Designing a nanobody against a tRNA-binding domain

The target is a tRNA-binding domain-containing protein from Actinomycetota: MGVQESPGRLPDVAPADFARLDLRVGRIVEVRDFPTARRPAWRLTIDFGPTIGALTTSAQVTNYPRAELLGRLAIAAINLGVRQIGPVRSECLVLGAVDPDGVVTLLEVPEGTAIGLRIA

The starting nanobody, numbered sequentially like the target: QVQLQESGGGLVQPGGSLRLSCTASESISSFYAMGWYRQISGKERELVARIYSGGSLTDYSDSVKGRFTITRDNTKNTVYLQMNSLKRGDTAVYYCNAKRFRDGETEEIWGQGTQVTVSS

Predicted starting complex, target first:
Amino acid sequence: MGVQESPGRLPDVAPADFARLDLRVGRIVEVRDFPTARRPAWRLTIDFGPTIGALTTSAQVTNYPRAELLGRLAIAAINLGVRQIGPVRSECLVLGAVDPDGVVTLLEVPEGTAIGLRIA
Amino acid sequence: QVQLQESGGGLVQPGGSLRLSCTASESISSFYAMGWYRQISGKERELVARIYSGGSLTDYSDSVKGRFTITRDNTKNTVYLQMNSLKRGDTAVYYCNAKRFRDGETEEIWGQGTQVTVSS
């Protein structure tokens, strides 16, 4: 059997635990090919403003063409540590809704939302 | 207009070292990436090393990994390329590059280039 369909509620966490996650608005400023990825993915550079700077990551969002991603505001976790994924280091995690087939719908904020703002 | 001024090129014997500097005429914190490209005579300009403004991530071409190190000093508005164990094949004009995303477009700025010659 391949697919597990158990959409049950995760156990409770304390509100303070959520507050420790550093989630920010950033702008995707570069989209590069990732031809060596085991699953289709883009390499993204996301600018979180002058205090944080630009971080890089890989994301399985090739359902979005490059042109739709470039310049787009995104929401990402920036304090999960650096993760090595093959030859690529991921410094942040872009957030989206994931359907049962693994297809990602990116979270959005309205255009004009300032980069670097925290999500609470 | 932002200007990038390179220095540190010159003539060096195989196995030697050079340190290139690239100083920007304004704060480098506005650039999401800075780096070095080179043009070997008769070839296309190629990436050597790149550093992102979030601090720790660097990209290196395979031909220079382990020998070259890129660093960034925001207080001096300068990016450095330390080139060790130089080979004749490293002979090229080295160009500083800086990128920022403004008004929906990628702005890319190039230095004038500095010659590095590796010869016995």
């Amino acid at each position: 059997m391949g697919v597990q369909e158990s959409p049950g509620r995760l156990p409770d966490v304390a509100p303070a635990d959520f507050a420790r996650l550093d989630l920010r608005v950033g702008r995707i400023v570069e989209v590069r090919d990732f031809p060596t990825a085991r699953r289709p993915a883009w390499r993204l550079t996301i600018d979180f403003g002058p205090t944080i700077g630009a971080l890089t990551t890989s994301a399985q969002v090739t359902n979005y063409p490059r042109a739709e991603l470039l310049g787009r505001l995104a929401i990402a976790a920036i304090n999960l540590g650096v993760r090595q994924i093959g030859p690529v280091r991921s410094e942040c995690l872009v957030l989206g809704a994931v359907d049962p087939d693994g297809v990602v719908t990116l979270l959005e904020v309205p255009e004009g939302t300032a980069i670097g703002l925290r999500i609470a | 207009q932002v200007q990038l001024q390179e220095s540190g090129g010159g003539l060096v014997q195989p196995g030697g070292s050079l340190r290139l500097s690239c100083t920007a005429s304004e704060s480098i914190s506005s650039f999401y990436a800075m780096g070095w490209y080179r043009q070997i005579s008769g070839k296309e300009r190629e990436l050597v090393a790149r550093i992102y403004s979030g601090g720790s991530l660097t990209d290196y071409s395979d031909s220079v990994k382990g020998r070259f190190t890129i660093t960034r000093d925001n207080t001096k508005n300068t990016v450095y390329l330390q080139m060790n164990s130089l080979k004749r094949g490293d002979t090229a004009v080295y160009y500083c590059n800086a990128k920022r995303f403004r008004d929906g477009e990628t702005e890319e700025i190039w230095g004038q280039g500095t010659q590095v010659t590796v010869s016995s």

Every structure and every effect on binding described here is predicted by computation, not measured.

The binder's Ser29, in CDR1, has no lasting contact with the target. Is Ser29→Asn harmful or helpful to the complex?

Prediction: Neither; roughly neutral. Asparagine also stays clear of the target, which probably explains the indifference. The starting design stays.

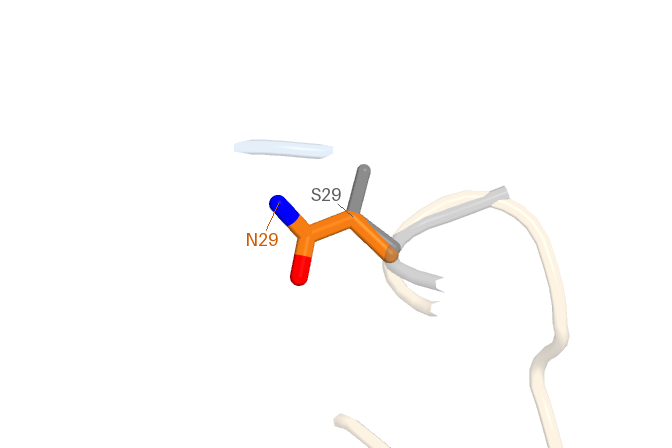
Ser29→Asn, with no target residue near enough to draw; in all close-ups the old side chain is gray, the new one orange and target residues blue. Only one of the repeated predictions is pictured each time, with dashes for its possible hydrogen bonds; the text follows the consensus of the predictions, so the two can differ.

In CDR2, Leu57 rests against the target's Thr56, Arg89 and Glu91, and Asp59 forms a salt bridge with target Arg32. Tighter or looser binding after Leu57→Glu and Asp59→Gln?

Prediction: Looser. The binder docks differently, with Glu57 reaching the target's Arg27, Glu111 and Gly112 backbone, and Gln59 holding nothing. A new salt bridge to Arg27 apparently cannot replace the old interactions.

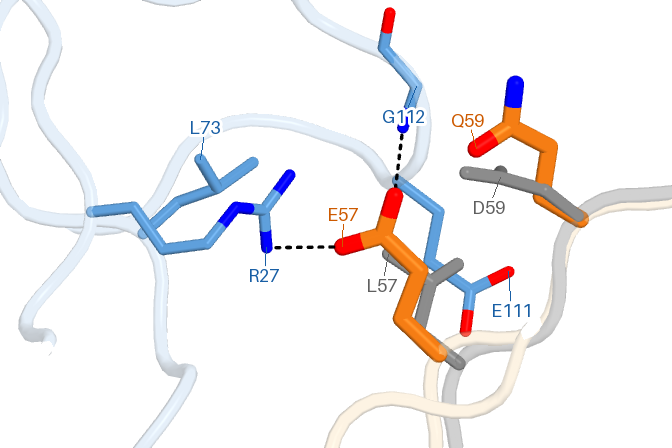
Leu57→Glu and Asp59→Gln, with target Arg27, Leu73, Glu111 and Gly112.

Tyr52, in CDR2, hydrogen-bonds to target Arg32 and lies against target Thr45 and Thr56. Is Tyr52→Phe, together with Ser29→Asn at the contact-free CDR1 position, a gain, a loss or neutral for binding?

Prediction: Gain. The binder shifts, setting Phe52 against target Thr45 and Ala54, and Asn29 against target Pro50. Binder Arg50 now pairs with target Glu30, while binder Tyr32 and Ser53 trade some earlier contacts for target Asp47. Removing the hydroxyl may free the ring to settle on a less polar patch, though Phe52 is never tried without Asn29. This becomes the best design so far.

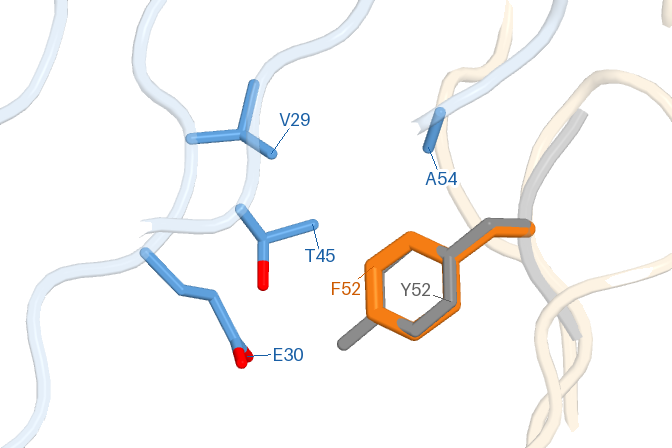
Tyr52→Phe, with target Val29, Glu30, Thr45 and Ala54.

Next door, the binder's Ser53 hydrogen-bonds to target Asp47 and makes a backbone-to-backbone bond with target Ala54. Does Ser53→Ala harm or help the complex?

Prediction: It harms it. The backbone bond survives, but alanine has no hydroxyl to offer the Asp47 carboxylate, the likely cost.

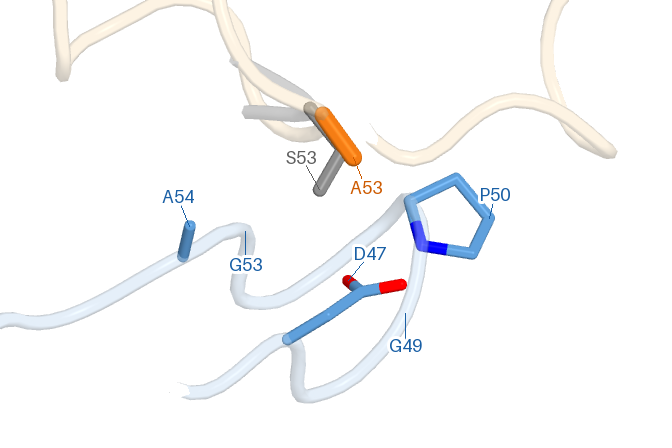
Ser53→Ala, with target Asp47, Gly49, Pro50 and Ala54.

Gly54, also in CDR2, only grazes the target's Pro50 and Gly53. Is binding tighter or looser after Gly54→Arg?

Prediction: Much looser. No reliable docking emerges. The loop runs close to the target here, so it may lack room for a large side chain or need a backbone shape that glycine adopts easily.

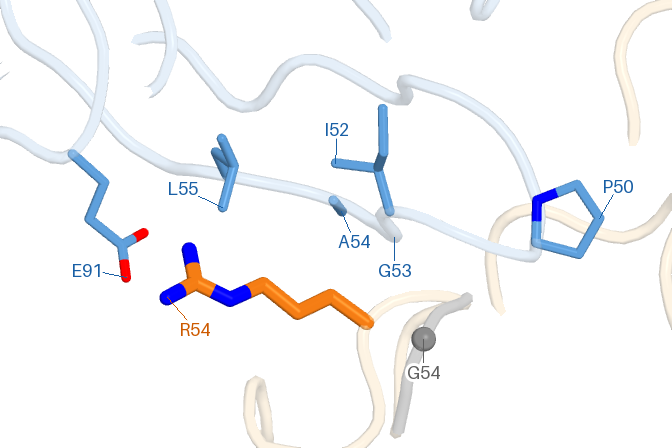
Gly54→Arg, with target Pro50, Gly53, Ala54 and Glu91.

Further along CDR2, Ser56 makes no consistent contact with the target. Would you label Ser56→Arg a gain, a loss or neutral?

Prediction: Gain. Arg56 just reaches target Glu91, while binder Ser53 adds a hydrogen bond to the target's Gly49 backbone and binder Phe101 gains contact with target Val29. A long, positive side chain plausibly suits the acidic neighbor, although the direct contact is faint. Arg56 joins the best design so far.

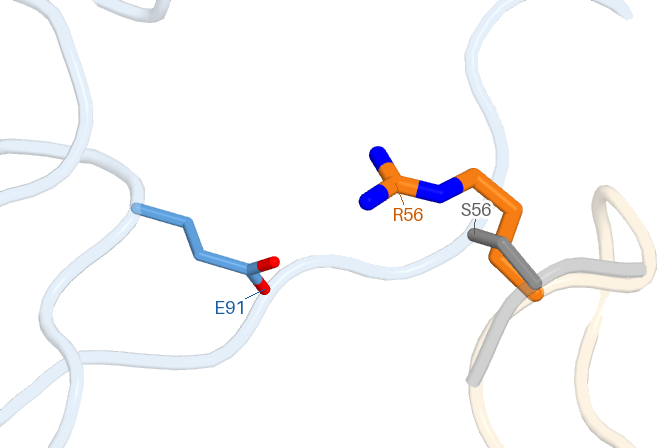
Ser56→Arg, with target Glu91.

Tyr32, in CDR1, leans on the target's Val29 and Asp47. Arg50, in CDR2, bridges to target Glu30 but sits near the target's equally positive Arg32. Are Tyr32→Ile and Arg50→Lys harmful or helpful?

Prediction: Very harmful. Lys50 keeps the salt bridge, but Ile32 touches only Val29. Binder Ser53 also loses Asp47, and Phe101 loses Val29. The aromatic ring may help seat those other residues, though the two changes cannot be separated.

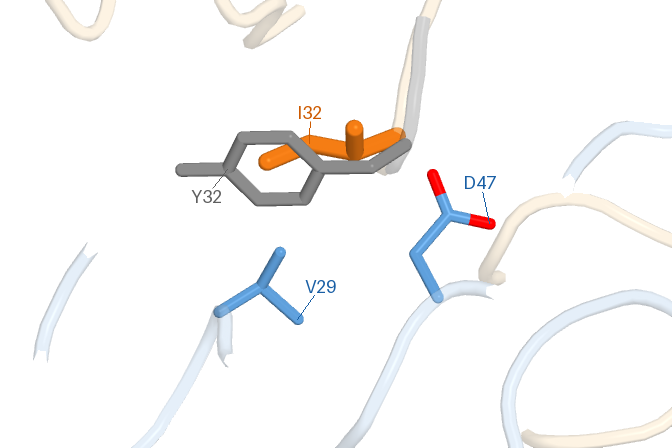
Tyr32→Ile, with target Val29 and Asp47.

Binder Arg50 pairs with target Glu30, and binder Arg56 brushes target Glu91. Tighter or looser after Arg50→Leu and Arg56→Val?

Prediction: Far looser, with no dependable placement of the binder. Both changes put a hydrophobic group where a positive charge faces a glutamate, so lost electrostatic attraction is a reasonable suspect.

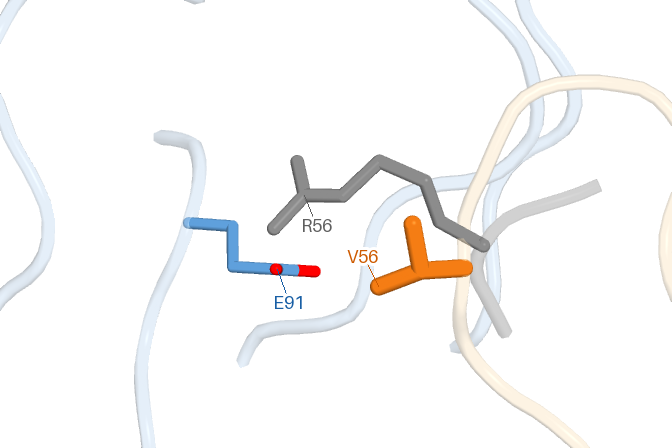
Arg56→Val, with target Glu91.

The binder's Asp59 pairs with target Arg32, close to the like-charged target Glu30. Phe101, in CDR3, covers the target's Arg27, Val29 and Gly71. Do Asp59→Gly and Phe101→Gly amount to a gain, a loss or no difference?

Prediction: A large loss. The complex takes no trustworthy shape. A salt bridge and a broad nonpolar surface disappear together, and the glycines may also make the loops floppier.

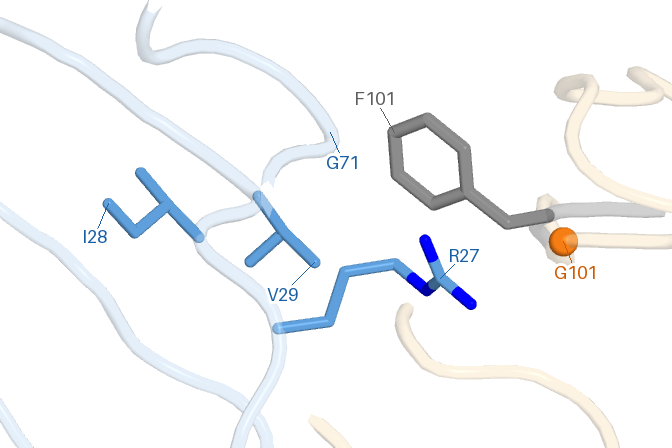
Phe101→Gly, with target Arg27, Ile28, Val29 and Gly71.

Binder Leu57 now rests on target Thr56, and Arg50 still holds target Glu30. Is the complex harmed or helped by Arg50→Asn and Leu57→Phe?

Prediction: Greatly harmed. Asn50 makes no lasting contact, and Phe57 lies against target Arg89. The binder slides, so that its Asn29, Tyr32 and Phe52 leave the target's Pro50, Asp47 and Ala54, respectively. Tyr32 and Phe52 regain contacts that these positions have in the starting design, suggesting that the salt bridge or the smaller leucine helps hold the newer arrangement.

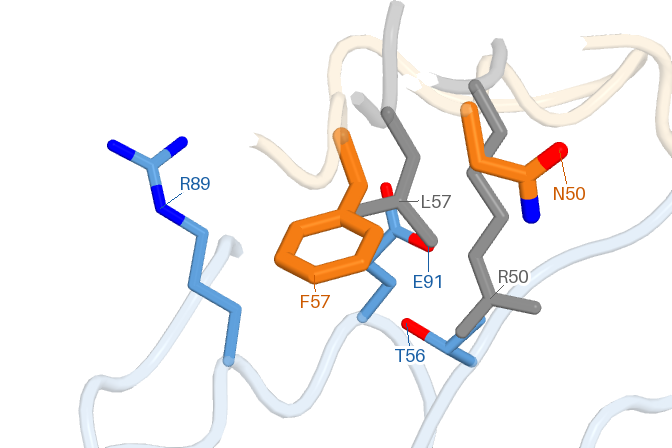
Leu57→Phe and Arg50→Asn, with target Thr56, Arg89 and Glu91.

Binder Tyr32 meets the target's Val29 and Asp47, while Phe52 meets its Thr45 and Ala54. Do Tyr32→Lys and Phe52→Tyr make binding tighter or looser?

Prediction: Much looser, and the binder's position becomes uncertain. Lysine might seem a natural partner for Asp47, but it lacks a flat ring to lay over Val29. The restored hydroxyl at position 52 may also fit poorly in the shifted interface.

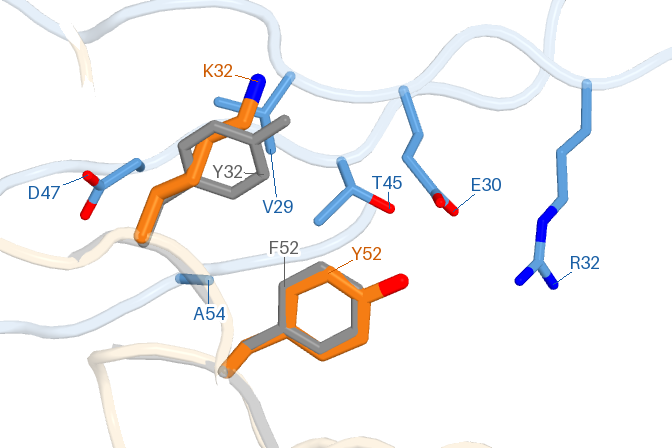
Phe52→Tyr and Tyr32→Lys, with target Val29, Thr45, Asp47 and Ala54.

Binder Ser53 now bonds to the target's Asp47, Gly49 and Ala54, and Gly104, in CDR3, skims target Glu111. Gain, loss or neutral for Ser53→Ala with Gly104→Pro?

Prediction: Loss. Ala53 keeps only the Ala54 backbone bond, and Pro104 is out of contact. Binder Asp103 comes near the like-charged Glu111, and Phe101 leaves target Val29. Since Ser53→Ala is unfavorable alone, the missing hydroxyl could be explanation enough; proline's share is unknown.

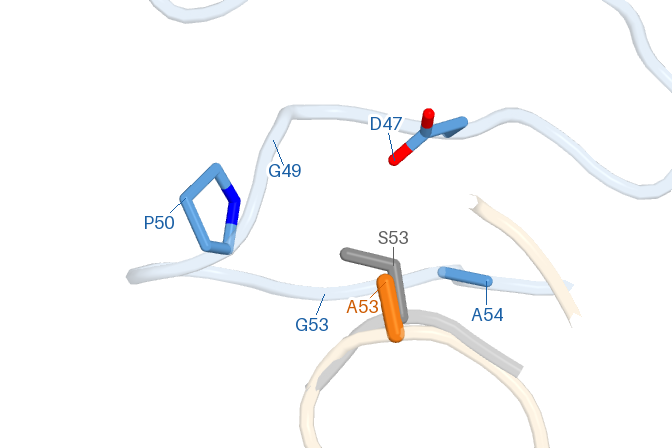
Ser53→Ala, with target Asp47, Gly49, Pro50 and Ala54.

In CDR2, Phe52 sits on the target's Thr45 and Ala54, and Leu57 on its Thr56. Are Phe52→Ser and Leu57→Tyr harmful or helpful?

Prediction: Strongly harmful. No convincing binding arrangement appears. Serine probably leaves a gap where the ring fits, and a bulkier residue at position 57 evidently does not compensate.

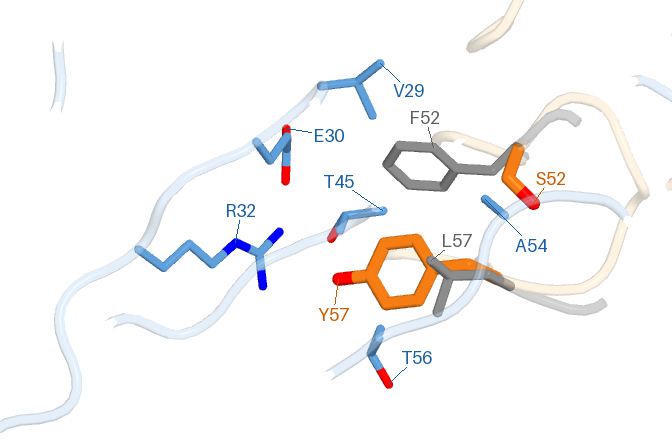
Leu57→Tyr and Phe52→Ser, with target Thr45, Ala54 and Thr56.

Binder Phe52 covers target Thr45 and Ala54, and Phe101 covers target Arg27, Val29 and Gly71. Tighter or looser binding after Phe52→Asn and Phe101→Gln?

Prediction: Far looser, with no credible docking. Polar amides are likely poor substitutes for rings that bury nonpolar surface, though this variant cannot tell us which ring matters more.

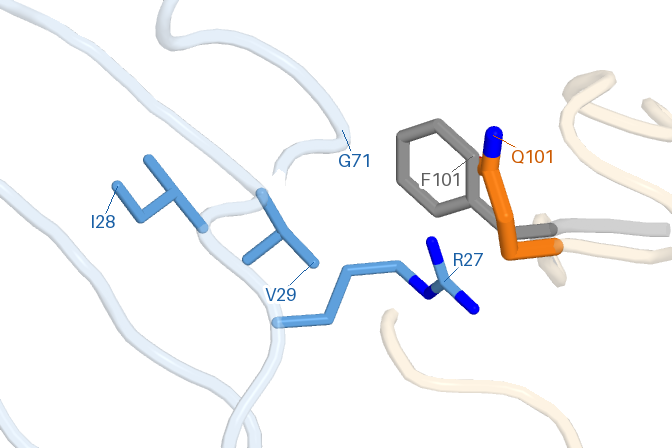
Phe101→Gln, with target Arg27, Ile28, Val29 and Gly71.

Neither Ala33, in CDR1, nor Thr106, in CDR3, keeps any contact with the target. How would you label Ala33→Val with Thr106→Gln: gain, loss or neutral?

Prediction: Gain. The new side chains do not engage the target either, so contacts do not explain the result. One or both might steady the binding loops from within. Both enter the best design so far.

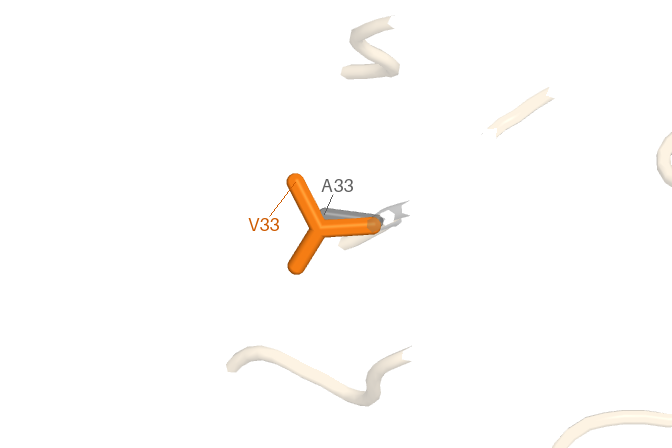
Ala33→Val, with no target residue near enough to draw.

Binder Arg50 is paired with target Glu30, and Gly54 lightly touches the target's Pro50 and Gly53. Do Arg50→Tyr and Gly54→Thr harm or help the complex?

Prediction: They harm it severely, leaving the binder without a well-defined place. Tyrosine cannot form the salt bridge, and threonine, like arginine earlier, may crowd or strain the loop at position 54.

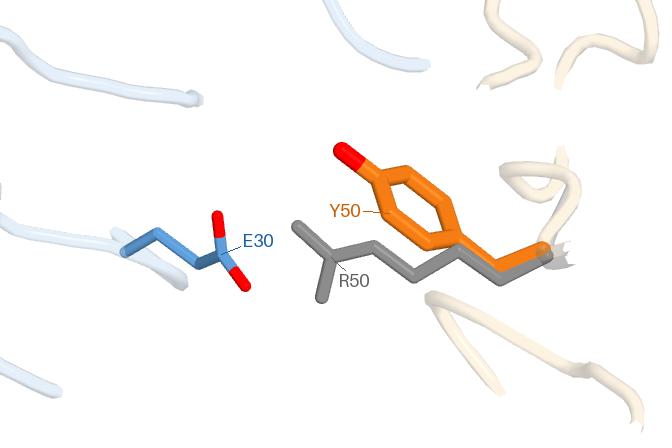
Arg50→Tyr, with target Glu30.

Binder Tyr32 contacts the target's Val29 and Asp47, and Phe101 spreads across its Arg27, Val29, Leu70 and Gly71. Is binding tighter or looser after Tyr32→Arg and Phe101→Trp?

Prediction: Much looser, with no reliable model of the complex. Arginine may cover Val29 poorly, or tryptophan may be too large for its patch; either could be responsible.

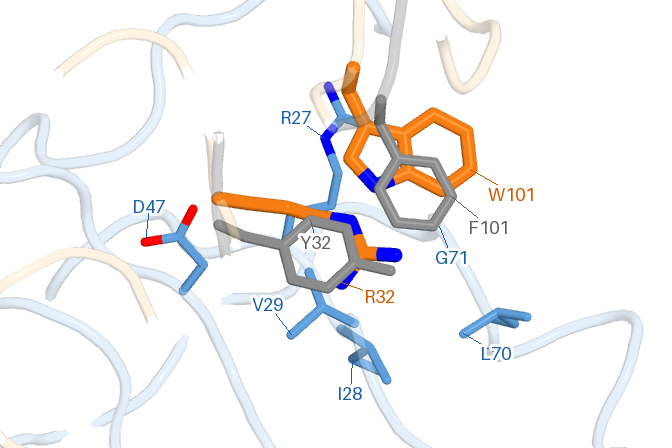
Phe101→Trp and Tyr32→Arg, with target Arg27, Val29, Asp47 and Leu70.

The best design overall carries Ser29→Asn, Ala33→Val, Tyr52→Phe, Ser56→Arg and Thr106→Gln. It is predicted to bind far better than the starting nanobody, through a confidently modelled interface.

Its sequence is: QVQLQESGGGLVQPGGSLRLSCTASESINSFYVMGWYRQISGKERELVARIFSGGRLTDYSDSVKGRFTITRDNTKNTVYLQMNSLKRGDTAVYYCNAKRFRDGEQEEIWGQGTQVTVSS

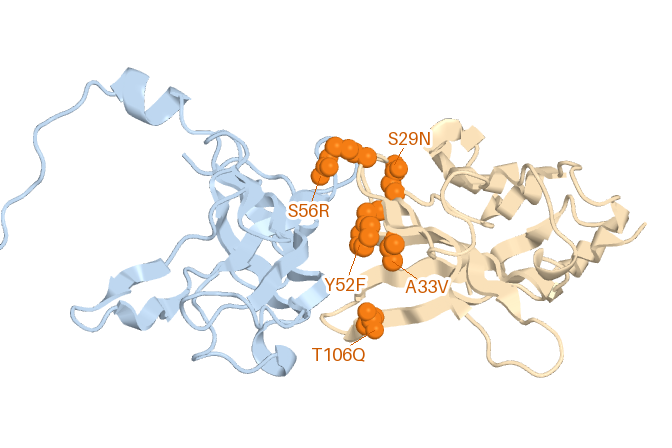
The final complex, with the target pale blue, the binder pale orange and side chains that differ from the start as orange spheres.

So what does this target want from a binder? The predictions favor aromatic rings over its strands: Tyr32 on target Val29 and Asp47, Phe52 on Glu30, Thr45 and Ala54, and Phe101 on Arg27, Val29, Leu70 and Gly71. At the edges, binder Leu57 rests on target Thr56 and Asn29 on target Pro50.

They also favor well-placed polar groups. Binder Ser53 needs its hydroxyl, bonding to target Asp47 and the Gly49 backbone while its own backbone pairs with Ala54. Binder Arg50 forms a salt bridge with target Glu30. In the final model, binder Arg56 forms one with target Glu91 and bonds to the Ala54 backbone, despite the target's nearby Arg89.

The clearest things to avoid, because they are predicted to hurt on their own, are losing the Ser53 hydroxyl and putting a large side chain in place of Gly54. Replacing the final design's interface rings, or removing the charge at binder position 50, also looks unfavorable, though that evidence comes from paired changes.